Minibinder recognition of a Serratia fimbrial-type adhesion domain-containing protein

Target sequence: MNNTVNGTINFAGQIVAQTMGIEEGGIIVQRPRSAGLTVSVNGSETQNGYVQLGAVSEVQLANSGAQAQATRFDIRVAGIPEQYTHALVFFEGGATVDAVTGGLINMAEAGNVQIQLRDQQNNIVQAGSNAQMVSSAFFPVMNGEVYASFAANFCSTGRATPGNVASKVDYTLYLFELAA

Starting binder sequence: SKAFEELFKKAEKRGDANAEKFRKIVSFAYSNGIQDEAFEKNMEKYLELLESGEDFEAQAVLKLIEMRLKEKNQ

Modelled complex:
């Protein structure tokens, strides 16, 4: 019954035409809607969970498939009942997820760029796909807590063009009881 | 074990790809001498999730069982 946690992670960043300093941009992680559990992203219990990717020059993303600016983020869930031993983190598909690439569709001005998710073993995460159900997607519950680590990077889908990058992804954290 | 016989009976009744996954995992475990109560309980949980239509959760539990079996077989 209370074996899942849902939330949304928002992502933001910027593609610049030159070697300028970082302009404000970021990734927002929304608070999970599941009752009875405490959720934080990068140590903050905020409604607007946020992962800042920073800025990258368009020349780093000039060719399709180029990747840049990997940024780590964590999902921590606390207050987990003692019977649960493992968690699975699943990134959901949706309007902000490219069904072909599994990457996050940019909702802001920069062109030909997506946000690519990485799991704790640096494998590409295909949001919305059951291909995510691999060993690196599972986390032990320790002392009533799960600490799930991921990364996000820019990934070009063509010659990237300057502008802000903003996207989001919903996730579900499933809790399992595995007999010892 | 009586619990395991009941689980095999339920798995045979399904006659699908999930029944085949069940047999493969059980065969792997027994071939490697893994016949403990925890394994049986976890396989029972897998089948319960399948029977209740929770296919996604069932596959997650099966993956966890496989991961543990590989650790024990080392």
């Amino acid at each position: 019954m209370n074996n899942t946690v849902n939330g949304t992670i928002n992502f933001a960043g910027q593609i610049v035409a030159q070697t300028m300093g970082i302009e404000e941009g970021g990734i927002i992680v929304q608070r999970p809607r599941s009752a009875g559990l405490t959720v934080s992203v990068n140590g903050s219990e905020t409604q607007n969970g946020y992962v800042q990717l920073g800025a990258v020059s368009e020349v780093q993303l000039a060719n399709s498939g180029a990747q840049a600016q990997a940024t780590r983020f964590d999902i921590r869930v606390a207050g987990i009942p003692e019977q649960y031993t493992h968690a699975l983190v699943f990134f959901e598909g949706g309007a902000t997820v490219d069904a072909v690439t599994g990457g996050l569709i940019n909702m802001a001005e920069a062109g030909n760029v997506q946000i690519q998710l990485r799991d704790q073993q640096n494998n590409i995460v295909q949001a919305g796909s059951n291909a995510q159900m691999v060993s690196s997607a599972f986390f032990p519950v320790m002392n009533g807590e799960v600490y799930a680590s991921f990364a996000a990077n820019f990934c070009s889908t063509g010659r990237a063009t300057p502008g802000n990058v903003a996207s989001k992804v919903d996730y579900t954290l499933y809790l399992f009881e595995l007999a010892a | 074990s009586k619990a395991f016989e009941e689980l095999f009976k339920k798995a045979e009744k399904r006659g699908d790809a999930n029944a085949e996954k069940f047999r493969k995992i059980v065969s792997f475990a027994y071939s490697n001498g893994i016949q403990d109560e925890a394994f049986e309980k976890n396989m029972e949980k897998y089948l319960e999730l399948l029977e209740s239509g929770e296919d996604f959760e069932a596959q997650a539990v099966l993956k966890l069982i496989e991961m543990r079996l590989k650790e024990k077989n080392q």

The structures and binding effects described here are computed predictions, and experiments might show otherwise.

1. With Arg14Lys + Gln59Glu + Val61Tyr installed, the design is predicted to be a superior binder. Val61, on the binder's fourth helix, touches only target Phe176. Tyrosine keeps that contact, extends to Glu177 and Leu178, and hydrogen-bonds to the Glu177 backbone. This reach plausibly outweighs the contacts lost by binder Lys41, Lys45 and Glu57, although the tyrosine is not tested alone. Binder position 59 stays against target Met133, and position 14 makes no lasting target contact. This candidate becomes the template, the design on which further mutations are made.

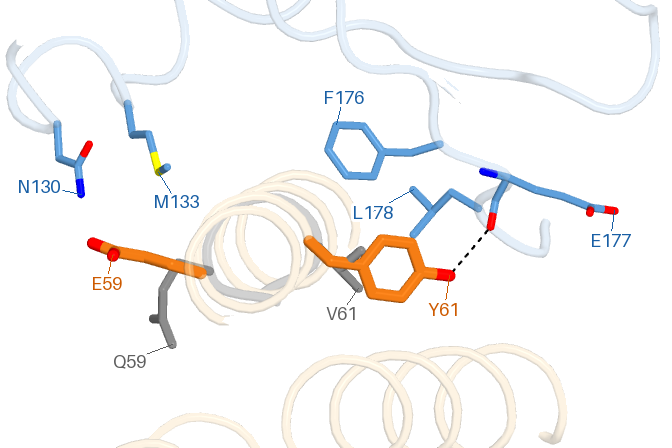
Val61Tyr and Gln59Glu near target Met133, Phe176, Glu177 and Leu178, with old side chains gray, new ones orange and target residues blue. The close-ups each come from a single predicted structure, whose polar contacts are dashed; a bond that most other predictions lack is treated as absent in the text.

2. According to the structural model, Phe56Leu + Lys63Met + Leu64Trp sharply decreases binding. In the template, these fourth-helix residues cover a largely hydrophobic surface, with Leu64 set among target His86, Phe138, Phe176 and Leu178. Tryptophan may be too large for that space, but the candidate cannot be placed reliably, so its contacts are unknown. The template stays.

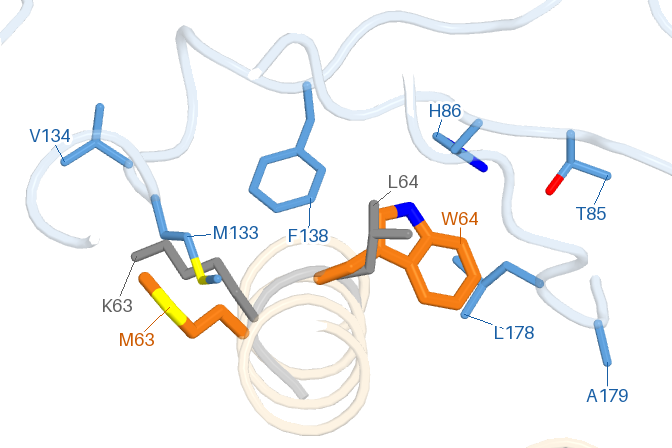
Leu64Trp and Lys63Met overlaid on the template's pose, near target His86, Val134, Phe138 and Leu178.

3. Introduce Phe56Trp + Glu57Met + Ala60Leu + Arg68Tyr and the result is a steep decline in predicted binding. Binder Leu60 reaches target Leu88 and Tyr174 but loses alanine's contact with Phe138, while binder Tyr68 lacks arginine's hydrogen bond to the target Ala179 backbone. A new hydrogen bond from binder Trp56 to target Tyr174 apparently cannot compensate, and the mutations are dropped.

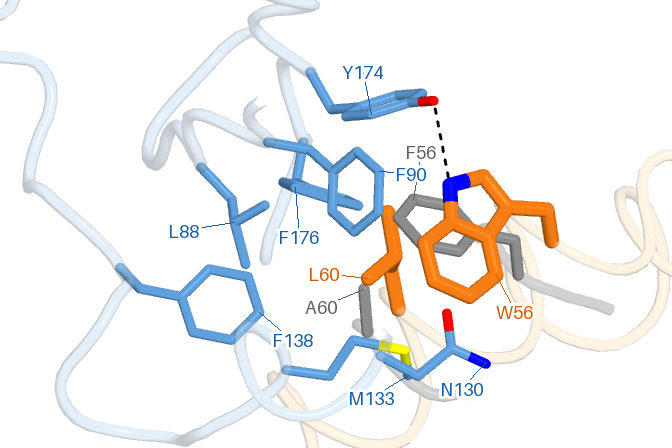
Phe56Trp and Ala60Leu near target Leu88, Phe90, Met133, Phe138 and Tyr174.

4. For Tyr61Met + Lys63Leu + Arg68Ile + Lys72Trp, the computed affinity is down. Binder Tyr61, Arg68 and Lys72 hydrogen-bond to the backbone of target Glu177, Ala179 and Ala180, respectively, and their replacements do not. Binder Leu63 adds a contact with target Met133, and binder Lys45 regains its bond to target Glu177, but the net loss of polar anchors probably matters more. The template is kept.

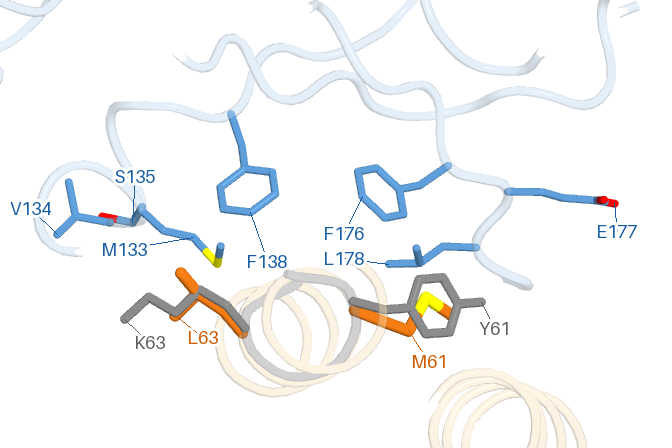
Lys63Leu and Tyr61Met near target Met133, Val134, Phe138, Glu177 and Leu178.

5. Ala17Lys + Asn42Glu + Glu59Arg renders the binder much less potent in predicted binding. On the third helix, Glu42 preserves asparagine's contacts with target Leu178 and Ala179, including the backbone hydrogen bond. Binder Arg59 still meets target Met133, and binder position 17 stays out of the interface. The contacts do not explain the decline, and the template stands.

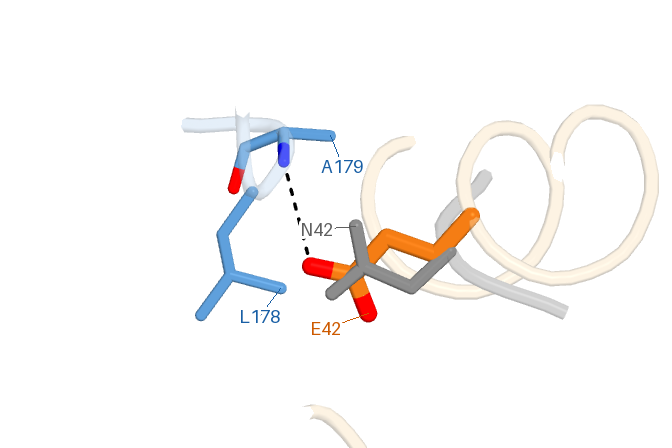
Asn42Glu beside target Leu178 and Ala179.

6. The Asn42Arg + Ala60Pro + Tyr61Lys variant is predicted to bind far worse, and no dependable complex emerges. Proline lacks the backbone NH that helical hydrogen bonding requires, so it may distort the fourth helix where Ala60 meets target Met133, Phe138 and Phe176. Losing the adjacent tyrosine ring could add to the damage. None of these mutations is retained.

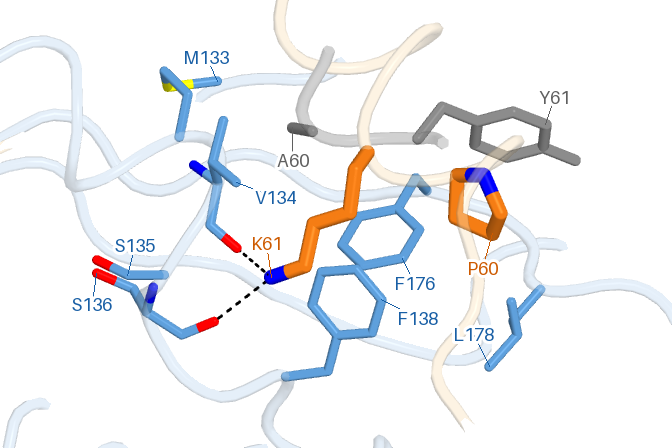
Tyr61Lys and Ala60Pro near target Met133, Phe138, Phe176 and Leu178.

7. With Ala38Asp + Asn42Val + Glu59Arg in place, the binder is expected to prove markedly inferior. Binder Ala38 and Asn42 both rest against target Ala179 in the template. Aspartate only grazes target Ala180, and valine, whose side chain cannot hydrogen-bond, keeps only Leu178. The third helix seems to lose its hold on the target's terminal loop, though Glu59Arg, shared with candidate 5, may also contribute. The template is unchanged.

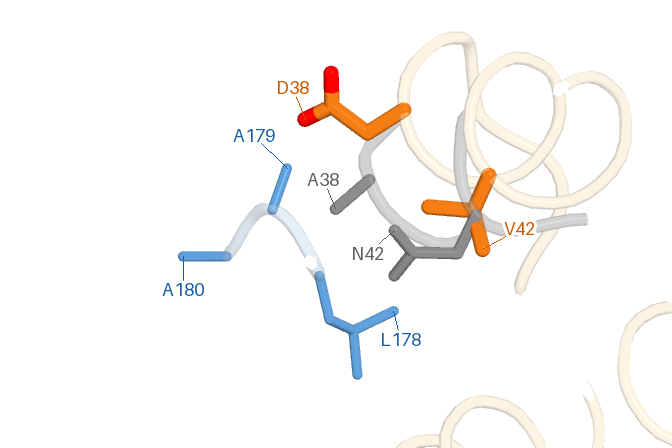
Asn42Val and Ala38Asp beside target Leu178, Ala179 and Ala180.

8. In the model, Ala38Tyr + Phe56Leu + Glu57Tyr + Met67Tyr leaves binding about the same. The smaller binder Leu56 gives up target Leu88 and Asn130. Meanwhile, binder Tyr57 gains target Asn3, Thr4 and Phe176 and a hydrogen bond to the Leu175 backbone, and binder Tyr67 bonds to the target Met133 backbone. Gains and losses appear to cancel, and the template remains.

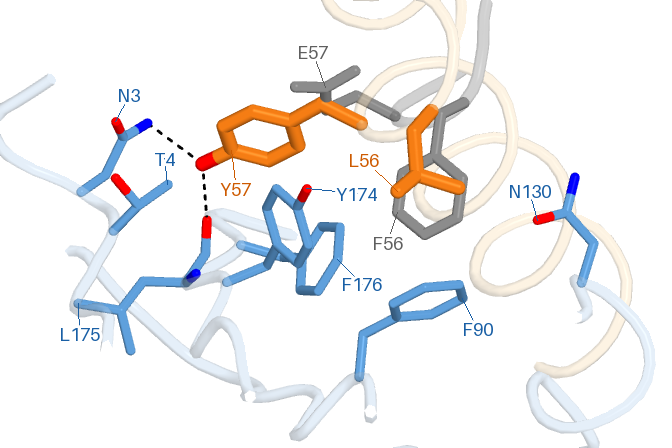
Phe56Leu and Glu57Tyr near target Asn3, Thr4, Phe90, Tyr174 and Leu175.

9. Introducing Glu59Tyr + Ala60Trp + Leu64Tyr brings a large drop in computed binding, with no trustworthy placement on the target. Binder Ala60 and Leu64 already lie against target Phe138 and Phe176, so large rings at these positions may hold the surfaces apart. The candidate is set aside.

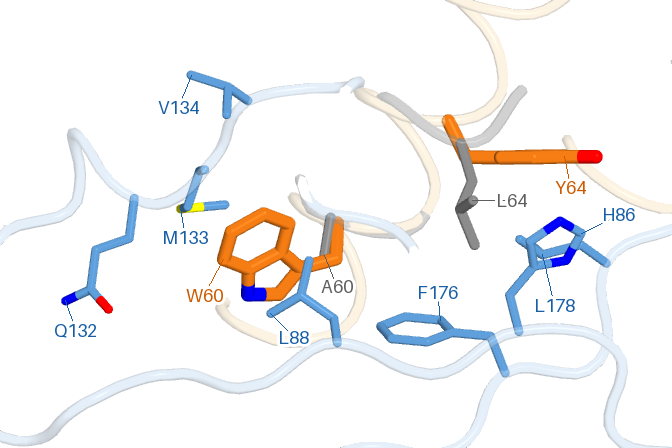
Ala60Trp and Leu64Tyr near target His86, Leu88, Met133, Phe176 and Leu178.

10. For Asn42Trp + Glu59Tyr + Ala60Ile + Ile65Val, predicted affinity falls far below the template's, and the binding geometry is uncertain. Binder Ile65 only brushes target Leu178 to begin with. Likelier causes are crowding by the branched isoleucine at binder position 60 and removal of the hydrogen-bonding amide at 42. The template is retained.

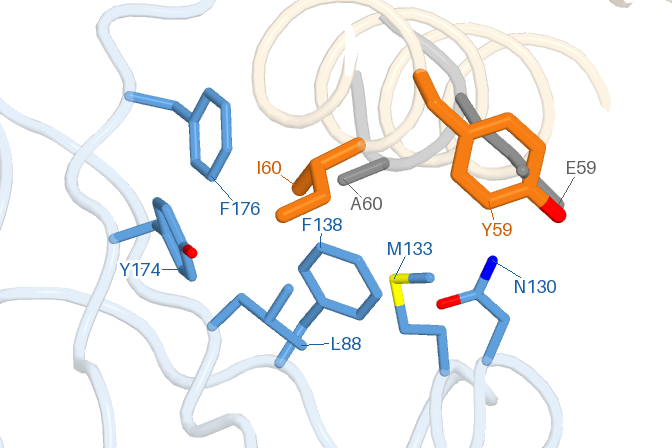
Ala60Ile and Glu59Tyr near target Asn130, Met133, Phe138 and Phe176.

11. Asn42Phe + Phe56Thr + Lys63His + Ile65Phe makes the design a much weaker binder in the model. Binder Phe42 loses target Ala179 and its hydrogen bond, and the small, polar Thr56 no longer reaches target Leu88 or Asn130. New hydrogen bonds from binder His63 and Glu59, to the target's Met133 backbone and Asn130 respectively, seem insufficient to repay those losses. The mutations are discarded.

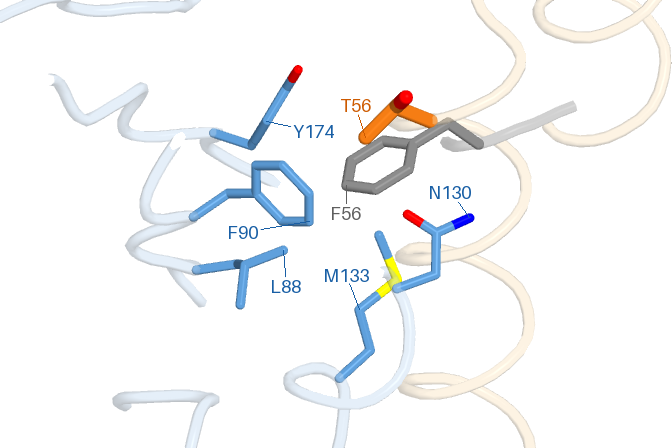
Phe56Thr near target Leu88, Phe90, Asn130, Met133 and Tyr174.

12. The Leu7Ile + Lys10Leu + Asn18Leu + Leu47Lys variant is predicted to bind better. These positions lie on the binder's first three helices, and none holds a persistent target contact before or after mutation. Elsewhere, binder Glu59 gains a hydrogen bond to target Asn130. The benefit is presumably indirect: leucine favors helices more than asparagine does, and altered internal packing may steady the binding face. No single mutation can be credited, and all four enter the template.

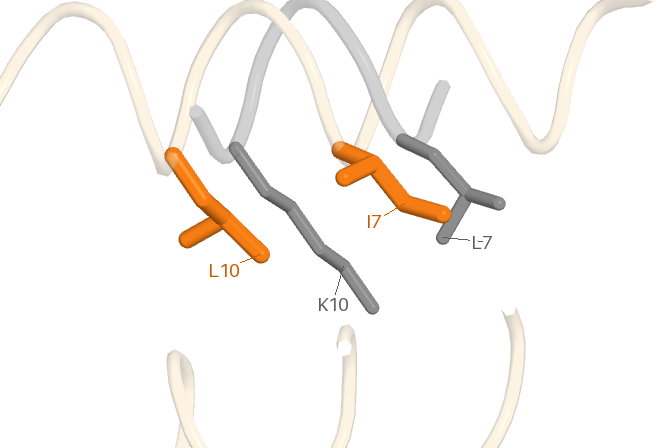
Leu7Ile and Lys10Leu with the two binders superimposed and no target residue near enough to draw.

13. With Asn42Ile + Phe56Ile + Ala60Val + Arg68Phe installed, the binder is predicted to be far inferior to the new template and has no well-defined position on the target. The side chains now at binder positions 42 and 68 cannot hydrogen-bond to target Ala179, and the branched residues at 56 and 60 may fit poorly around target Met133. The template stays.

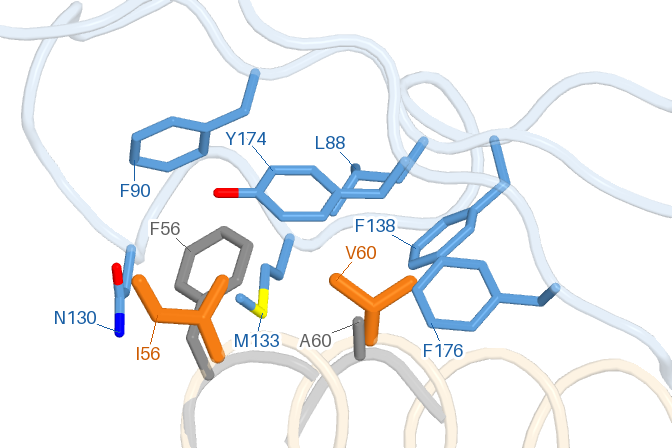
Ala60Val and Phe56Ile overlaid on the template's pose, near target Phe90, Met133, Phe138 and Tyr174.

14. According to the model, Ala38Trp + Asn42Ile + Glu57Val + Ile65Phe greatly decreases binding. Binder Trp38 gains a hydrogen bond to the target Ala179 backbone, but binder position 42 loses its own. The unmutated Tyr61, Arg68 and Lys72 also lose their bonds to the target backbone, suggesting that the anchors along this loop depend on one another. The candidate is not adopted.

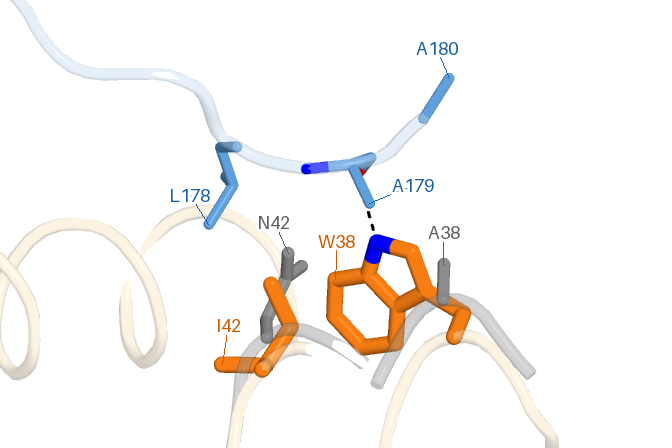
Ala38Trp and Asn42Ile beside target Leu178, Ala179 and Ala180.

15. Introduce Asn42Asp + Phe56Asn + Leu64Phe + Lys72Leu and predicted binding declines severely, leaving no reliable structure to inspect. Aspartate and leucine cannot donate the side-chain hydrogen bonds that the template offers target Ala179 and Ala180. Binder position 56 also loses its hydrophobic ring, while 64 gains one that may not fit. Any of these could contribute, and the template is kept.

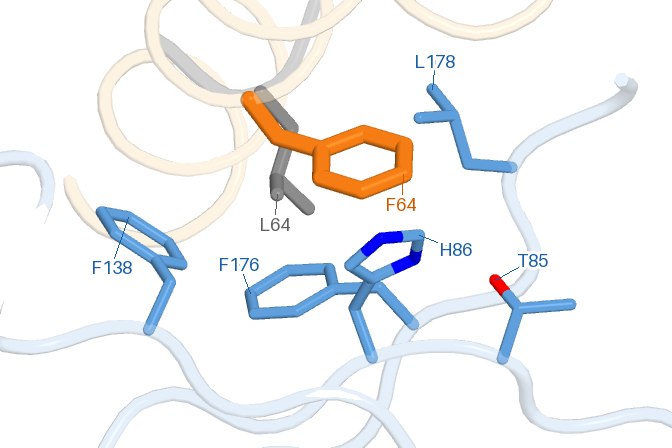
Leu64Phe overlaid on the template's pose, near target His86, Phe138, Phe176 and Leu178.

The best design is candidate 12, which combines Arg14Lys + Gln59Glu + Val61Tyr with Leu7Ile + Lys10Leu + Asn18Leu + Leu47Lys. It is predicted to bind far better than the starting design, and its interface is modelled with confidence.

Final binder sequence: SKAFEEIFKLAEKKGDALAEKFRKIVSFAYSNGIQDEAFEKNMEKYKELLESGEDFEAEAYLKLIEMRLKEKNQ

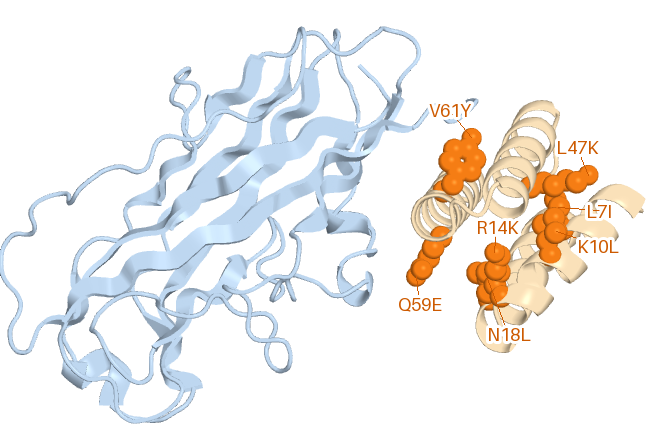
The whole final complex, with the target pale blue, the binder pale orange and side chains that differ from the start as orange spheres.

The predictions favor a binder whose fourth helix fits closely against the target's aromatic strand residues and nearby Met133. That means a sizeable hydrophobic side chain at binder position 56 (phenylalanine, though leucine is tolerated in one combination), a small alanine at 60 and leucine at 64. Binder Glu59, Lys63 and Met67 complete this patch around target Asn130 to Phe138.

They also favor hydrogen-bond donors facing the target backbone from Glu177 to Ala180, supplied by binder Asn42, Tyr61, Arg68 and Lys72. The main changes to avoid are replacing Asn42 or Ala60 and putting an aromatic ring at 64. Every such candidate fares far worse in the predictions, although each carries other mutations too. With the hydrophobic fit and backbone bonds preserved, the supporting helices offer further room for predicted improvement.